Biochemist: The target is a DUF4878 domain-containing protein from Bacteroidales: MANYATNIFHARTENKTDLDKIEAFLDDTFSEFTNRYGDSVDAEFSSRWVYPEEEIKKLVESLEDKDKVYIKILTYEFEDEYVSFRIFSQGEWKVKLVTE

The starting design is a 78-residue minibinder: QKKLSSKEKKRLFRLEILKVFVKILKKAFESDDDEEGIDLEEMAEFFQKVKKMPPEEAIEEIKKFLKKFGLSYDFLLQ

Structure prediction before any mutation:
Amino acid sequence: MANYATNIFHARTENKTDLDKIEAFLDDTFSEFTNRYGDSVDAEFSSRWVYPEEEIKKLVESLEDKDKVYIKILTYEFEDEYVSFRIFSQGEWKVKLVTE
Amino acid sequence: QKKLSSKEKKRLFRLEILKVFVKILKKAFESDDDEEGIDLEEMAEFFQKVKKMPPEEAIEEIKKFLKKFGLSYDFLLQ
């Protein structure tokens, strides 16, 4: 039986090329709705069980100006008591809230 | 009257705490003021602290923490 975690995603950057990449990647990879406005992209999508680390890593590695991008992702799946909250800023990931 | 095992009661309590934390994180998520909003280390420490408390004491601590983010306790009662 497969469980899916819910992801609430926000990214912003002044680099329009990177914002285009973020929007396209989310649409291509997760097939969920995305909402782009100004310098930001919001999205909600599912991932299997947990935070989709490999997919998000590929996205970040594709960006031109990692130092200028801000990303925050809330991932949760209550049946397995899972929550993850991560922020990418200034080229690095911040400490997360971790359950279990 | 319905009777839950000690393990089932603890799990239900952990789920309610987890739901509270998700609501707080969603509130912080709506703000782009990430540096001044929520300290993720503070939240992680608070979560671990309340998991070890008796439920009555944990509820009072959660109410105090919620007020920092403009949230009420009502969602825990629903």
């Amino acid at each position: 039986m497969a469980n899916y975690a819910t992801n609430i995603f926000h990214a912003r950057t002044e680099n329009k090329t990177d914002l285009d990449k973020i929007e396209a990647f989310l649409d291509d990879t997760f097939s969920e709705f995305t909402n782009r406005y100004g310098d930001s992209v919001d999205a909600e999508f599912s991932s299997r069980w947990v935070y989709p680390e490999e997919e998000i890593k590929k996205l970040v590695e594709s960006l031109e100006d990692k130092d200028k991008v801000y990303i925050k992702i809330l991932t949760y799946e209550f049946e397995d008591e899972y929550v993850s909250f991560r922020i990418f800023s200034q080229g690095e990931w911040k400490v997360k809230l971790v359950t279990e | 009257q319905k009777k839950l095992s000690s393990k089932e009661k603890k799990r239900l309590f952990r789920l309610e705490i987890l739901k509270v934390f998700v609501k707080i994180l969603k509130k912080a998520f709506e703000s782009d003021d990430d540096e001044e909003g929520i300290d993720l280390e503070e939240m992680a420490e608070f979560f671990q602290k309340v998991k070890k408390m008796p439920p009555e004491e944990a509820i009072e601590e959660i109410k105090k923490f919620l007020k920092k983010f403009g949230l009420s306790y009502d969602f825990l009662l629903q």

Where do they meet?

Structural biologist: Mostly on the target's strands. Binder helix 1 covers target Leu74, Tyr76, Val83 and Phe85 and reaches loop residues Phe78 and Glu81. Helix 2 meets target His10, Arg12 and Tyr70, and helix 3 lies by Leu97 and Thr99. Every structure and outcome here is a computer prediction rather than a measurement. Each step is compared with the reference, the best design so far.

Biochemist: Step one is R11N+V22M+F47V+Q48L. Binder Val22 packs against target Tyr76, Phe78 and Val83, and Phe47 against Thr99. Arg11 and Gln48 only graze the target.

Structural biologist: By the model, this variant is far less likely to bind, so we keep the starting design. No reliable pose emerges. Methionine may crowd Val22's niche, or valine may fall short of target Thr99.

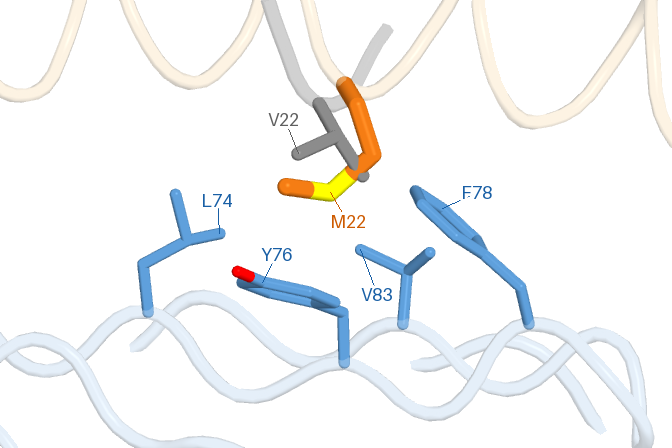
V22M beside target Tyr76, Phe78 and Val83, with the old side chain gray, the new orange and target residues blue. These views use one predicted model apiece and draw its polar contacts as dashes; the text follows the consensus of the predictions, so the two can differ.

Biochemist: What about R14V+K26F? Binder Arg14 forms a salt bridge with target Glu81, while Lys26 touches Ile8 and hydrogen-bonds to Tyr76.

Structural biologist: The pair is expected to reduce affinity. Neither replacement can make those polar bonds, but the pose is too uncertain to show whether that matters.

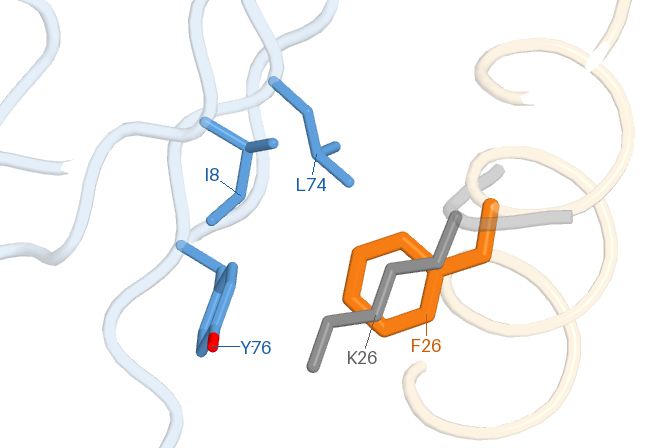
K26F near target Ile8, Leu74 and Tyr76.

Biochemist: R14E+F21I+S31T+D32L also changes Arg14. Binder Phe21 rests on target Leu97, Ser31's backbone bonds to Lys72, and Asp32 bonds to His10.

Structural biologist: Binding is less likely by the model, again with no dependable pose. Plausibly, glutamate repels target Glu81 and leucine suits Asp32's polar surroundings poorly.

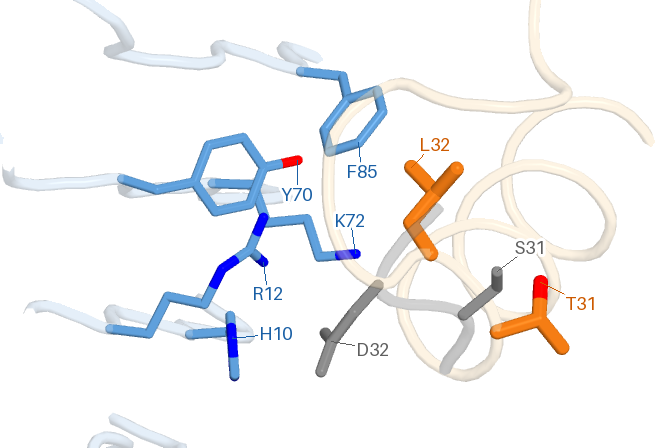
D32L and S31T laid onto the earlier pose, near target His10, Arg12 and Lys72.

Biochemist: And A44Q+F47W? In binder helix 3, Ala44 touches target Leu97 and Phe47 touches Thr99.

Structural biologist: This is expected to enhance affinity greatly, and becomes the reference. Both keep their packing, and Trp47 also reaches target Glu81. Gln44 hydrogen-bonds to the target backbone at Val98, and Trp47 at Thr99. Those bonds, impossible for the old side chains, probably anchor the helix, though the credit is shared.

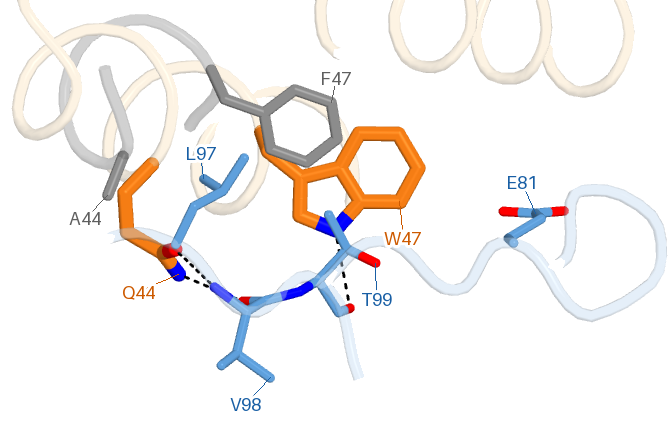
F47W and A44Q against target Glu81, Leu97, Val98 and Thr99.

Biochemist: L15V+W47K replaces that tryptophan, along with binder Leu15, which leans on target Glu81.

Structural biologist: A large reduction in affinity is expected, so both stay. Val15 and Lys47 hardly reach the target, and the Thr99 backbone bond disappears. A flexible lysine probably cannot stand in for a broad, rigid ring.

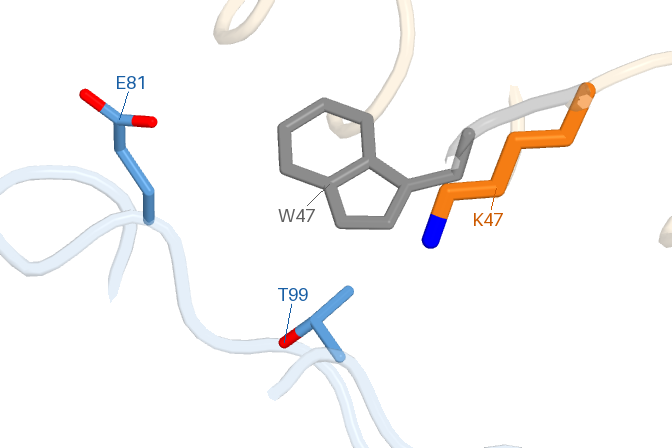
W47K beside target Glu81 and Thr99.

Biochemist: Next is L25G+D34E+L40F+A58L. Binder Leu25 contacts target Leu74 and Phe85, Asp34 bonds to Tyr70 and Lys72, and Leu40 contacts Phe85 and Lys96. Ala58 has no steady partner.

Structural biologist: The model finds this more likely to bind, and it takes over as reference. Gly25 and Glu34 make little contact, Phe40 keeps leucine's partners, and Leu58 stays away. Binder Leu15, Phe21 and Ala28 gain packing on target Phe78, Thr99 and Phe85, respectively. Perhaps shedding bulk lets helix 1 settle closer.

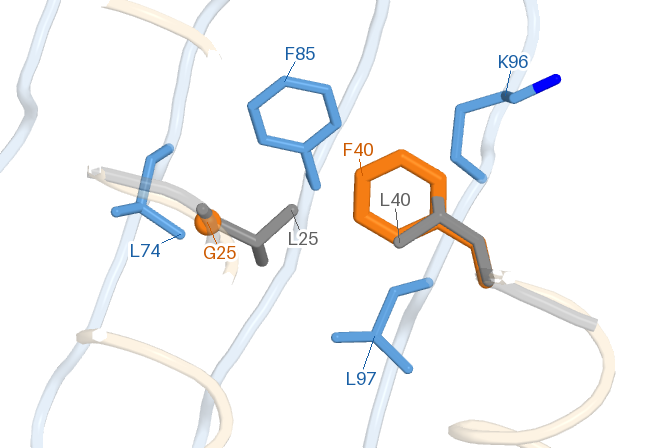
L40F and L25G near target Leu74, Phe85 and Lys96.

Biochemist: Then S6E+R14M+E35T? Binder Ser6 lacks steady contacts, Arg14 pairs with target Glu81, and Glu35 engages Tyr70, Lys72 and Ile87.

Structural biologist: These are expected to enhance affinity, giving a new reference. Glu6 stays free, Met14 just brushes target Glu81, and Thr35 hydrogen-bonds to Lys72. Binder Asp32 trades its bond to target His10 for a salt bridge with Lys72. That rearrangement may help, but the contacts do not clearly explain the gain.

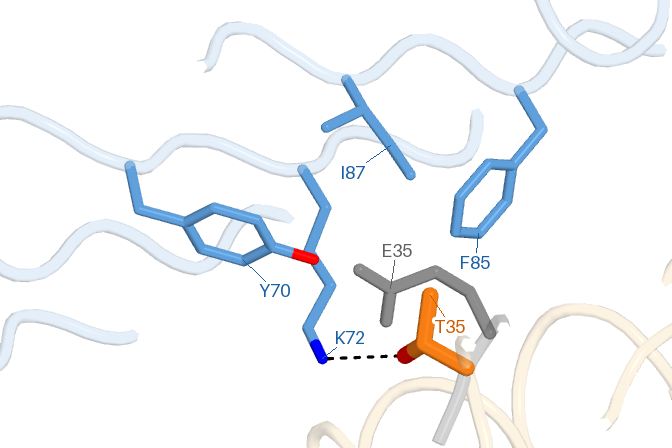
E35T near target Tyr70, Lys72 and Ile87.

Biochemist: Consider R11T+M14E+Q48E+K51A. Binder Arg11 now bonds to target Glu81 and the Glu79 backbone. Met14, Gln48 and Lys51 make glancing contacts.

Structural biologist: Affinity is expected to fall sharply. Thr11 loses both bonds, Glu14 sits close to target Glu81, and binder positions 48 and 51 disengage. Removing positive charges and adding negative ones probably suits this acidic region badly.

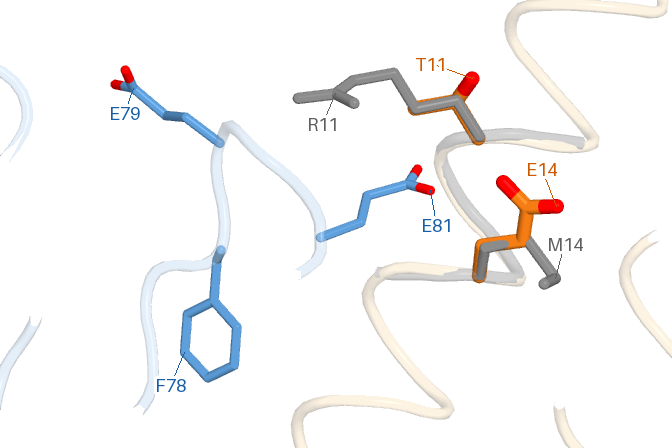
R11T and M14E near target Phe78, Glu79 and Glu81.

Biochemist: How about M14R+A28V? Binder Met14 skims target Glu81, while Ala28 touches Phe85 and bonds through its backbone to Lys72.

Structural biologist: The model rates it less likely to bind. Arg14 regains its salt bridge and Val28 keeps alanine's contacts, but binder Lys26 leaves target Tyr76 and Thr35 releases Lys72. The branched valine might nudge the helix.

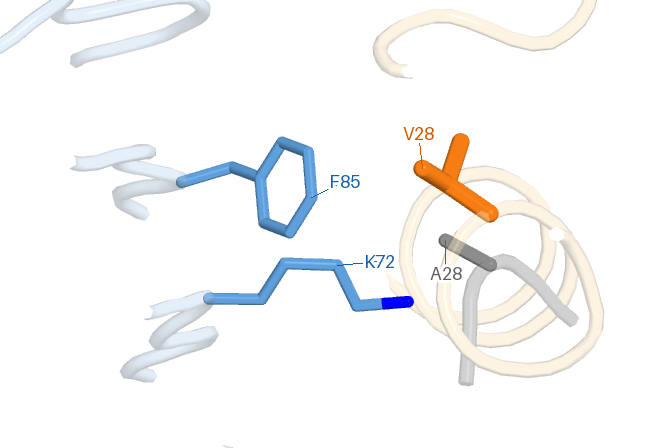
A28V beside target Lys72 and Phe85.

Biochemist: A28V+E36G changes the same alanine, plus binder Glu36, which has no steady target contact.

Structural biologist: Reduced affinity is expected. Val28 holds its contacts and binder Glu34 gains some, but Lys26 again leaves target Tyr76, and Asp32 loses its salt bridges to Arg12 and Lys72. Glycine could also loosen helix 2.

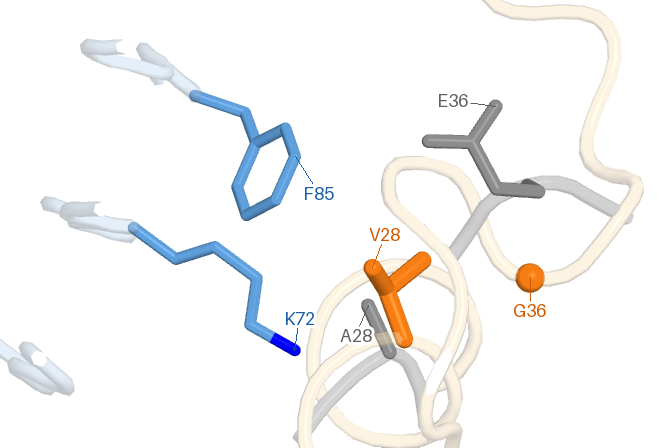
A28V, from A28V+E36G, near target Lys72 and Phe85.

Biochemist: And M14R+E56D? Binder Met14 lies by target Glu81, and Glu56 is off the interface in helix 4.

Structural biologist: It is less likely to bind, by the model. The salt bridge with target Glu81 returns and nothing else visibly shifts, so the contacts leave this unexplained.

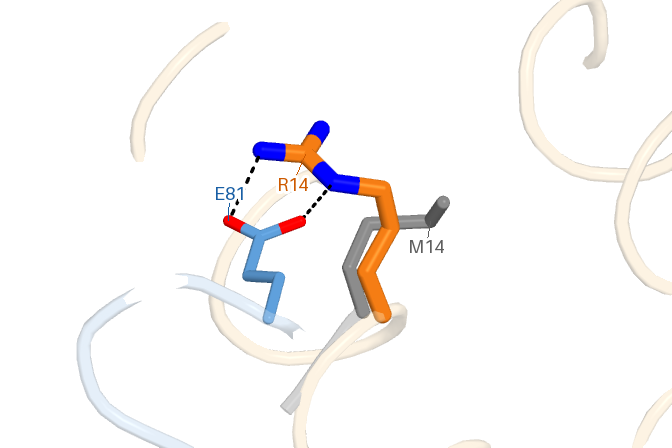
M14R beside target Glu81.

Biochemist: L15I+A28V+E56D combines those changes at binder Ala28 and Glu56 with one at Leu15, now resting on target Phe78.

Structural biologist: This is expected to reduce affinity. Ile15 and Val28 keep their partners, but binder Asp32 loses its salt bridges. Lys26 leaves target Tyr76, as in every Val28 variant, which suggests limited room at position 28.

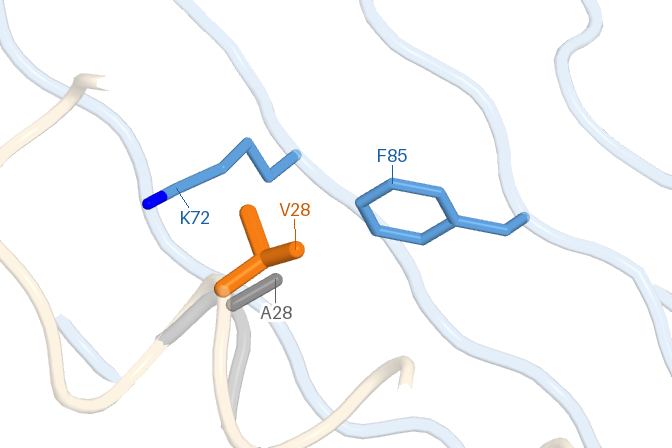
A28V, from L15I+A28V+E56D, near target Lys72 and Phe85.

Biochemist: What of L18M+F21W? Binder Leu18 nestles among target Phe78, Glu81, Val83 and Thr99, and Phe21 covers Leu97 and Thr99.

Structural biologist: The model makes binding less likely. Both replacements lose target Thr99, and binder Arg11 loses its bond to the Glu79 backbone. Shape seems to matter here beyond hydrophobicity.

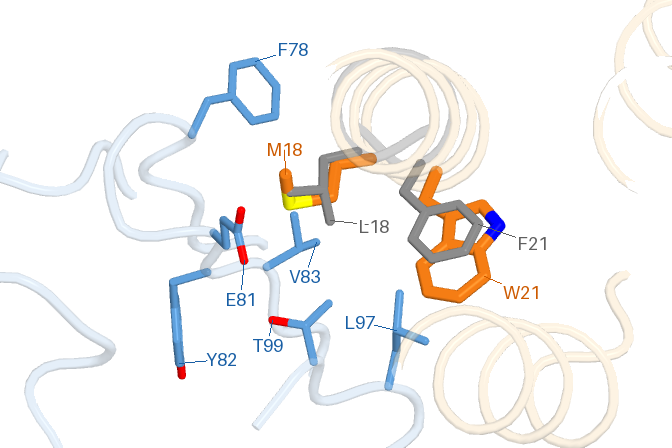
L18M and F21W near target Phe78, Val83, Leu97 and Thr99.

Biochemist: Now L15F+D32E. Binder Leu15 sits on target Phe78, while Asp32 bridges Arg12 and Lys72 and touches Tyr70.

Structural biologist: Expect reduced affinity. Phe15 makes only light contact, and Glu32 loses both salt bridges. The charge is unchanged, so the extra length may misplace it.

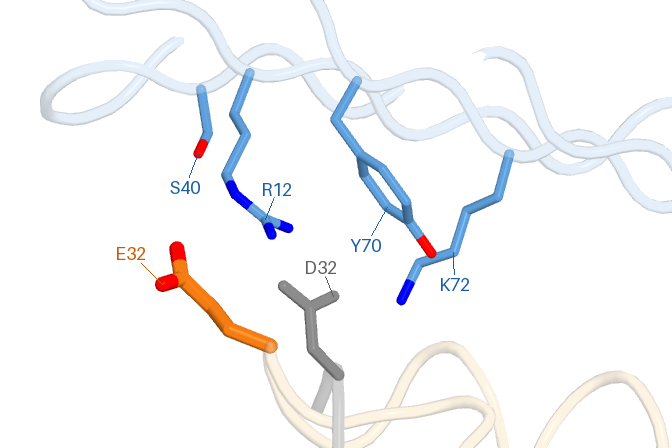
D32E near target Arg12, Tyr70 and Lys72.

Biochemist: Take F29Q+M43V+W47Q. Binder Phe29 fills a pocket of target Ile8, Phe9, His10, Lys72, Ile73, Leu74 and Phe85. Met43 touches Leu97, and Trp47 holds Thr99.

Structural biologist: That is far less likely to bind, according to the model, which finds no convincing pose. Swapping both aromatic rings for polar glutamines probably removes much of the buried surface.

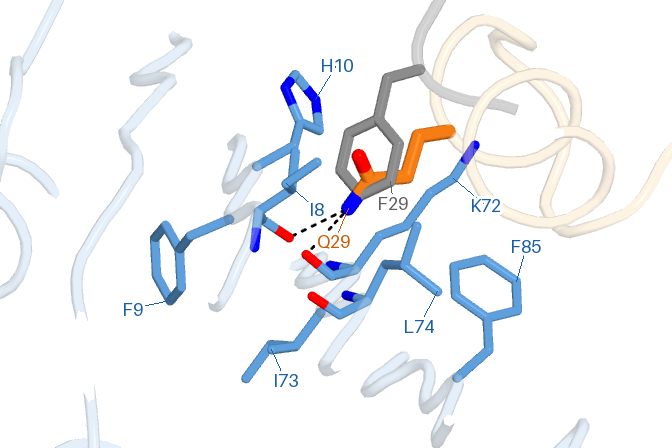
F29Q among target Ile8, His10, Lys72, Leu74 and Phe85.

Biochemist: And K19V+F40L+Q48N+K51R? Binder Lys19 lies on target Phe78, and Phe40 on Phe85 and Lys96. Gln48 and Lys51 graze Glu100.

Structural biologist: The set is expected to reduce affinity. Val19 and Arg51 keep similar contacts, Asn48 disengages, and Leu40 adds target Ile87 and Val95. However, binder Asp32 and Thr35 lose their charged partners, which may outweigh the extra packing.

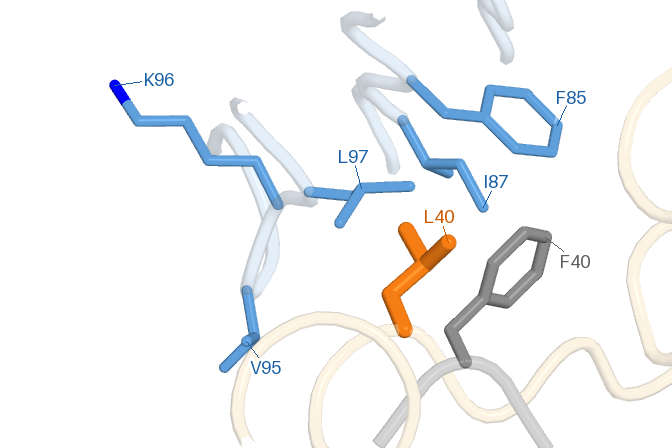
F40L near target Phe85, Ile87, Val95 and Lys96.

Biochemist: F29L+D32E+F40Y+Q44G alters binder Phe29 in its pocket, Asp32 between target Arg12 and Lys72, Phe40 on Phe85, and Gln44 by Leu97 and Val98.

Structural biologist: By the model, binding becomes less likely. Tyr40 packs as before, but Leu29 misses target Phe9, His10 and Ile73, Glu32 keeps only Arg12, and Gly44 loses the Val98 bond. An underfilled pocket may contribute.

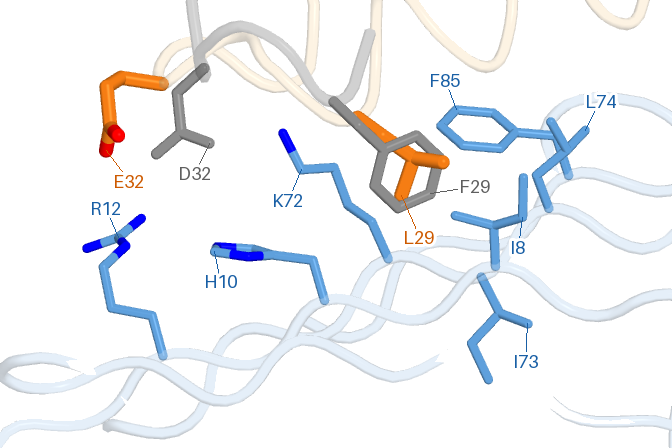
F29L and D32E near target Ile8, His10, Arg12, Lys72 and Phe85.

Biochemist: What about L18Q+F29Y, changing binder Leu18 by target Phe78 and Val83, and Phe29 in the pocket?

Structural biologist: A steep reduction in affinity is expected. Gln18 bonds to the target's Tyr82 backbone but loses Thr99. Tyr29 bonds to target Asp42 and the Phe9 backbone, yet leaves Leu74 and Phe85. The new hydrogen bonds apparently cannot repay the lost packing.

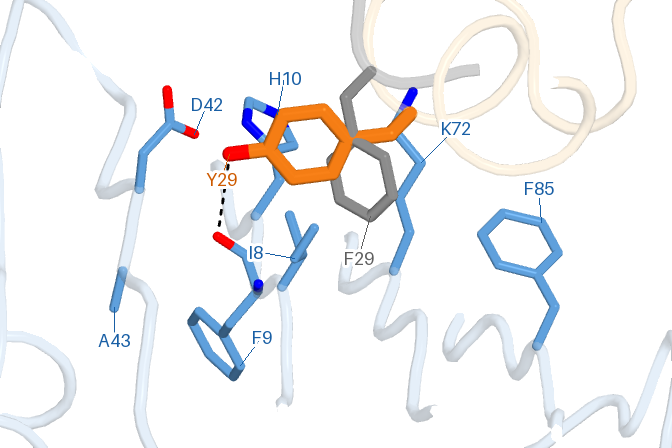
F29Y near target Phe9, His10, Asp42 and Phe85.

Biochemist: And L15I+K26E+D32Y+Q44Y? Binder Leu15 touches target Phe78, Lys26 touches Tyr76, Asp32 bridges Arg12 and Lys72, and Gln44 bonds to Val98.

Structural biologist: The model considers it much less likely to bind. Ile15 keeps its contact and Glu26 shifts to target Ile8. Tyr32 has no steady partner, and Tyr44 retains only Leu97. Losing those polar anchors is the probable cost.

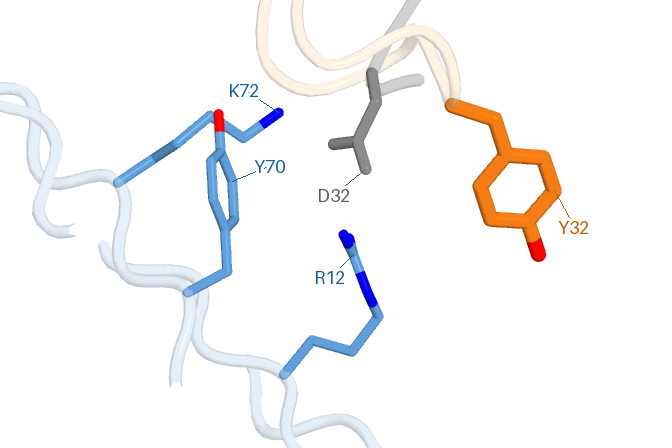
D32Y near target Arg12, Tyr70 and Lys72.

Biochemist: Which design comes out best?

Structural biologist: The reference from step seven, carrying S6E+R14M+L25G+D34E+E35T+L40F+A44Q+F47W+A58L. Its interface is confidently predicted, and it is expected to enhance affinity greatly over the start: QKKLSEKEKKRLFMLEILKVFVKIGKKAFESDDETEGIDFEEMQEFWQKVKKMPPEELIEEIKKFLKKFGLSYDFLLQ

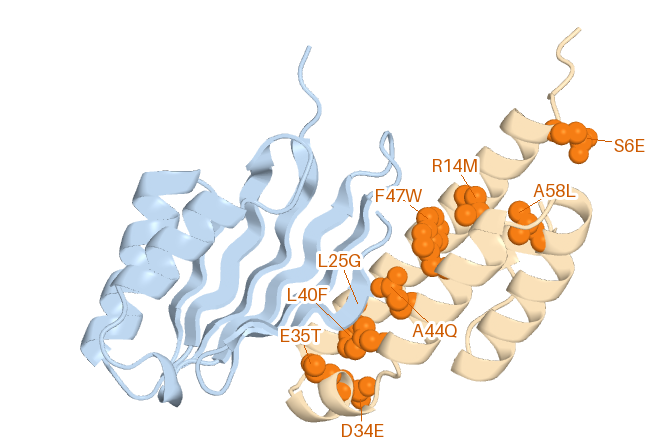
The final complex, target pale blue and binder pale orange, with side chains that differ from the start as orange spheres.

Biochemist: So what does this target want?

Structural biologist: The mutations came in groups, so individual preferences are inferred. The predictions favor phenylalanine at binder position 29, in the pocket by target Leu74 and Phe85, and close-fitting hydrophobic residues at Leu15, Leu18, Phe21, Val22 and Phe40. Small residues suit positions 25 and 28.

They also favor polar anchors around that core: binder Gln44 and Trp47 on the target's Val98 and Thr99 backbone, a short acidic Asp32 between Arg12 and Lys72, Thr35 by Lys72, and Arg11 at Glu81. They disfavor acids near target Glu81, polar replacements at binder positions 18 and 29, and added bulk at 28 and 32.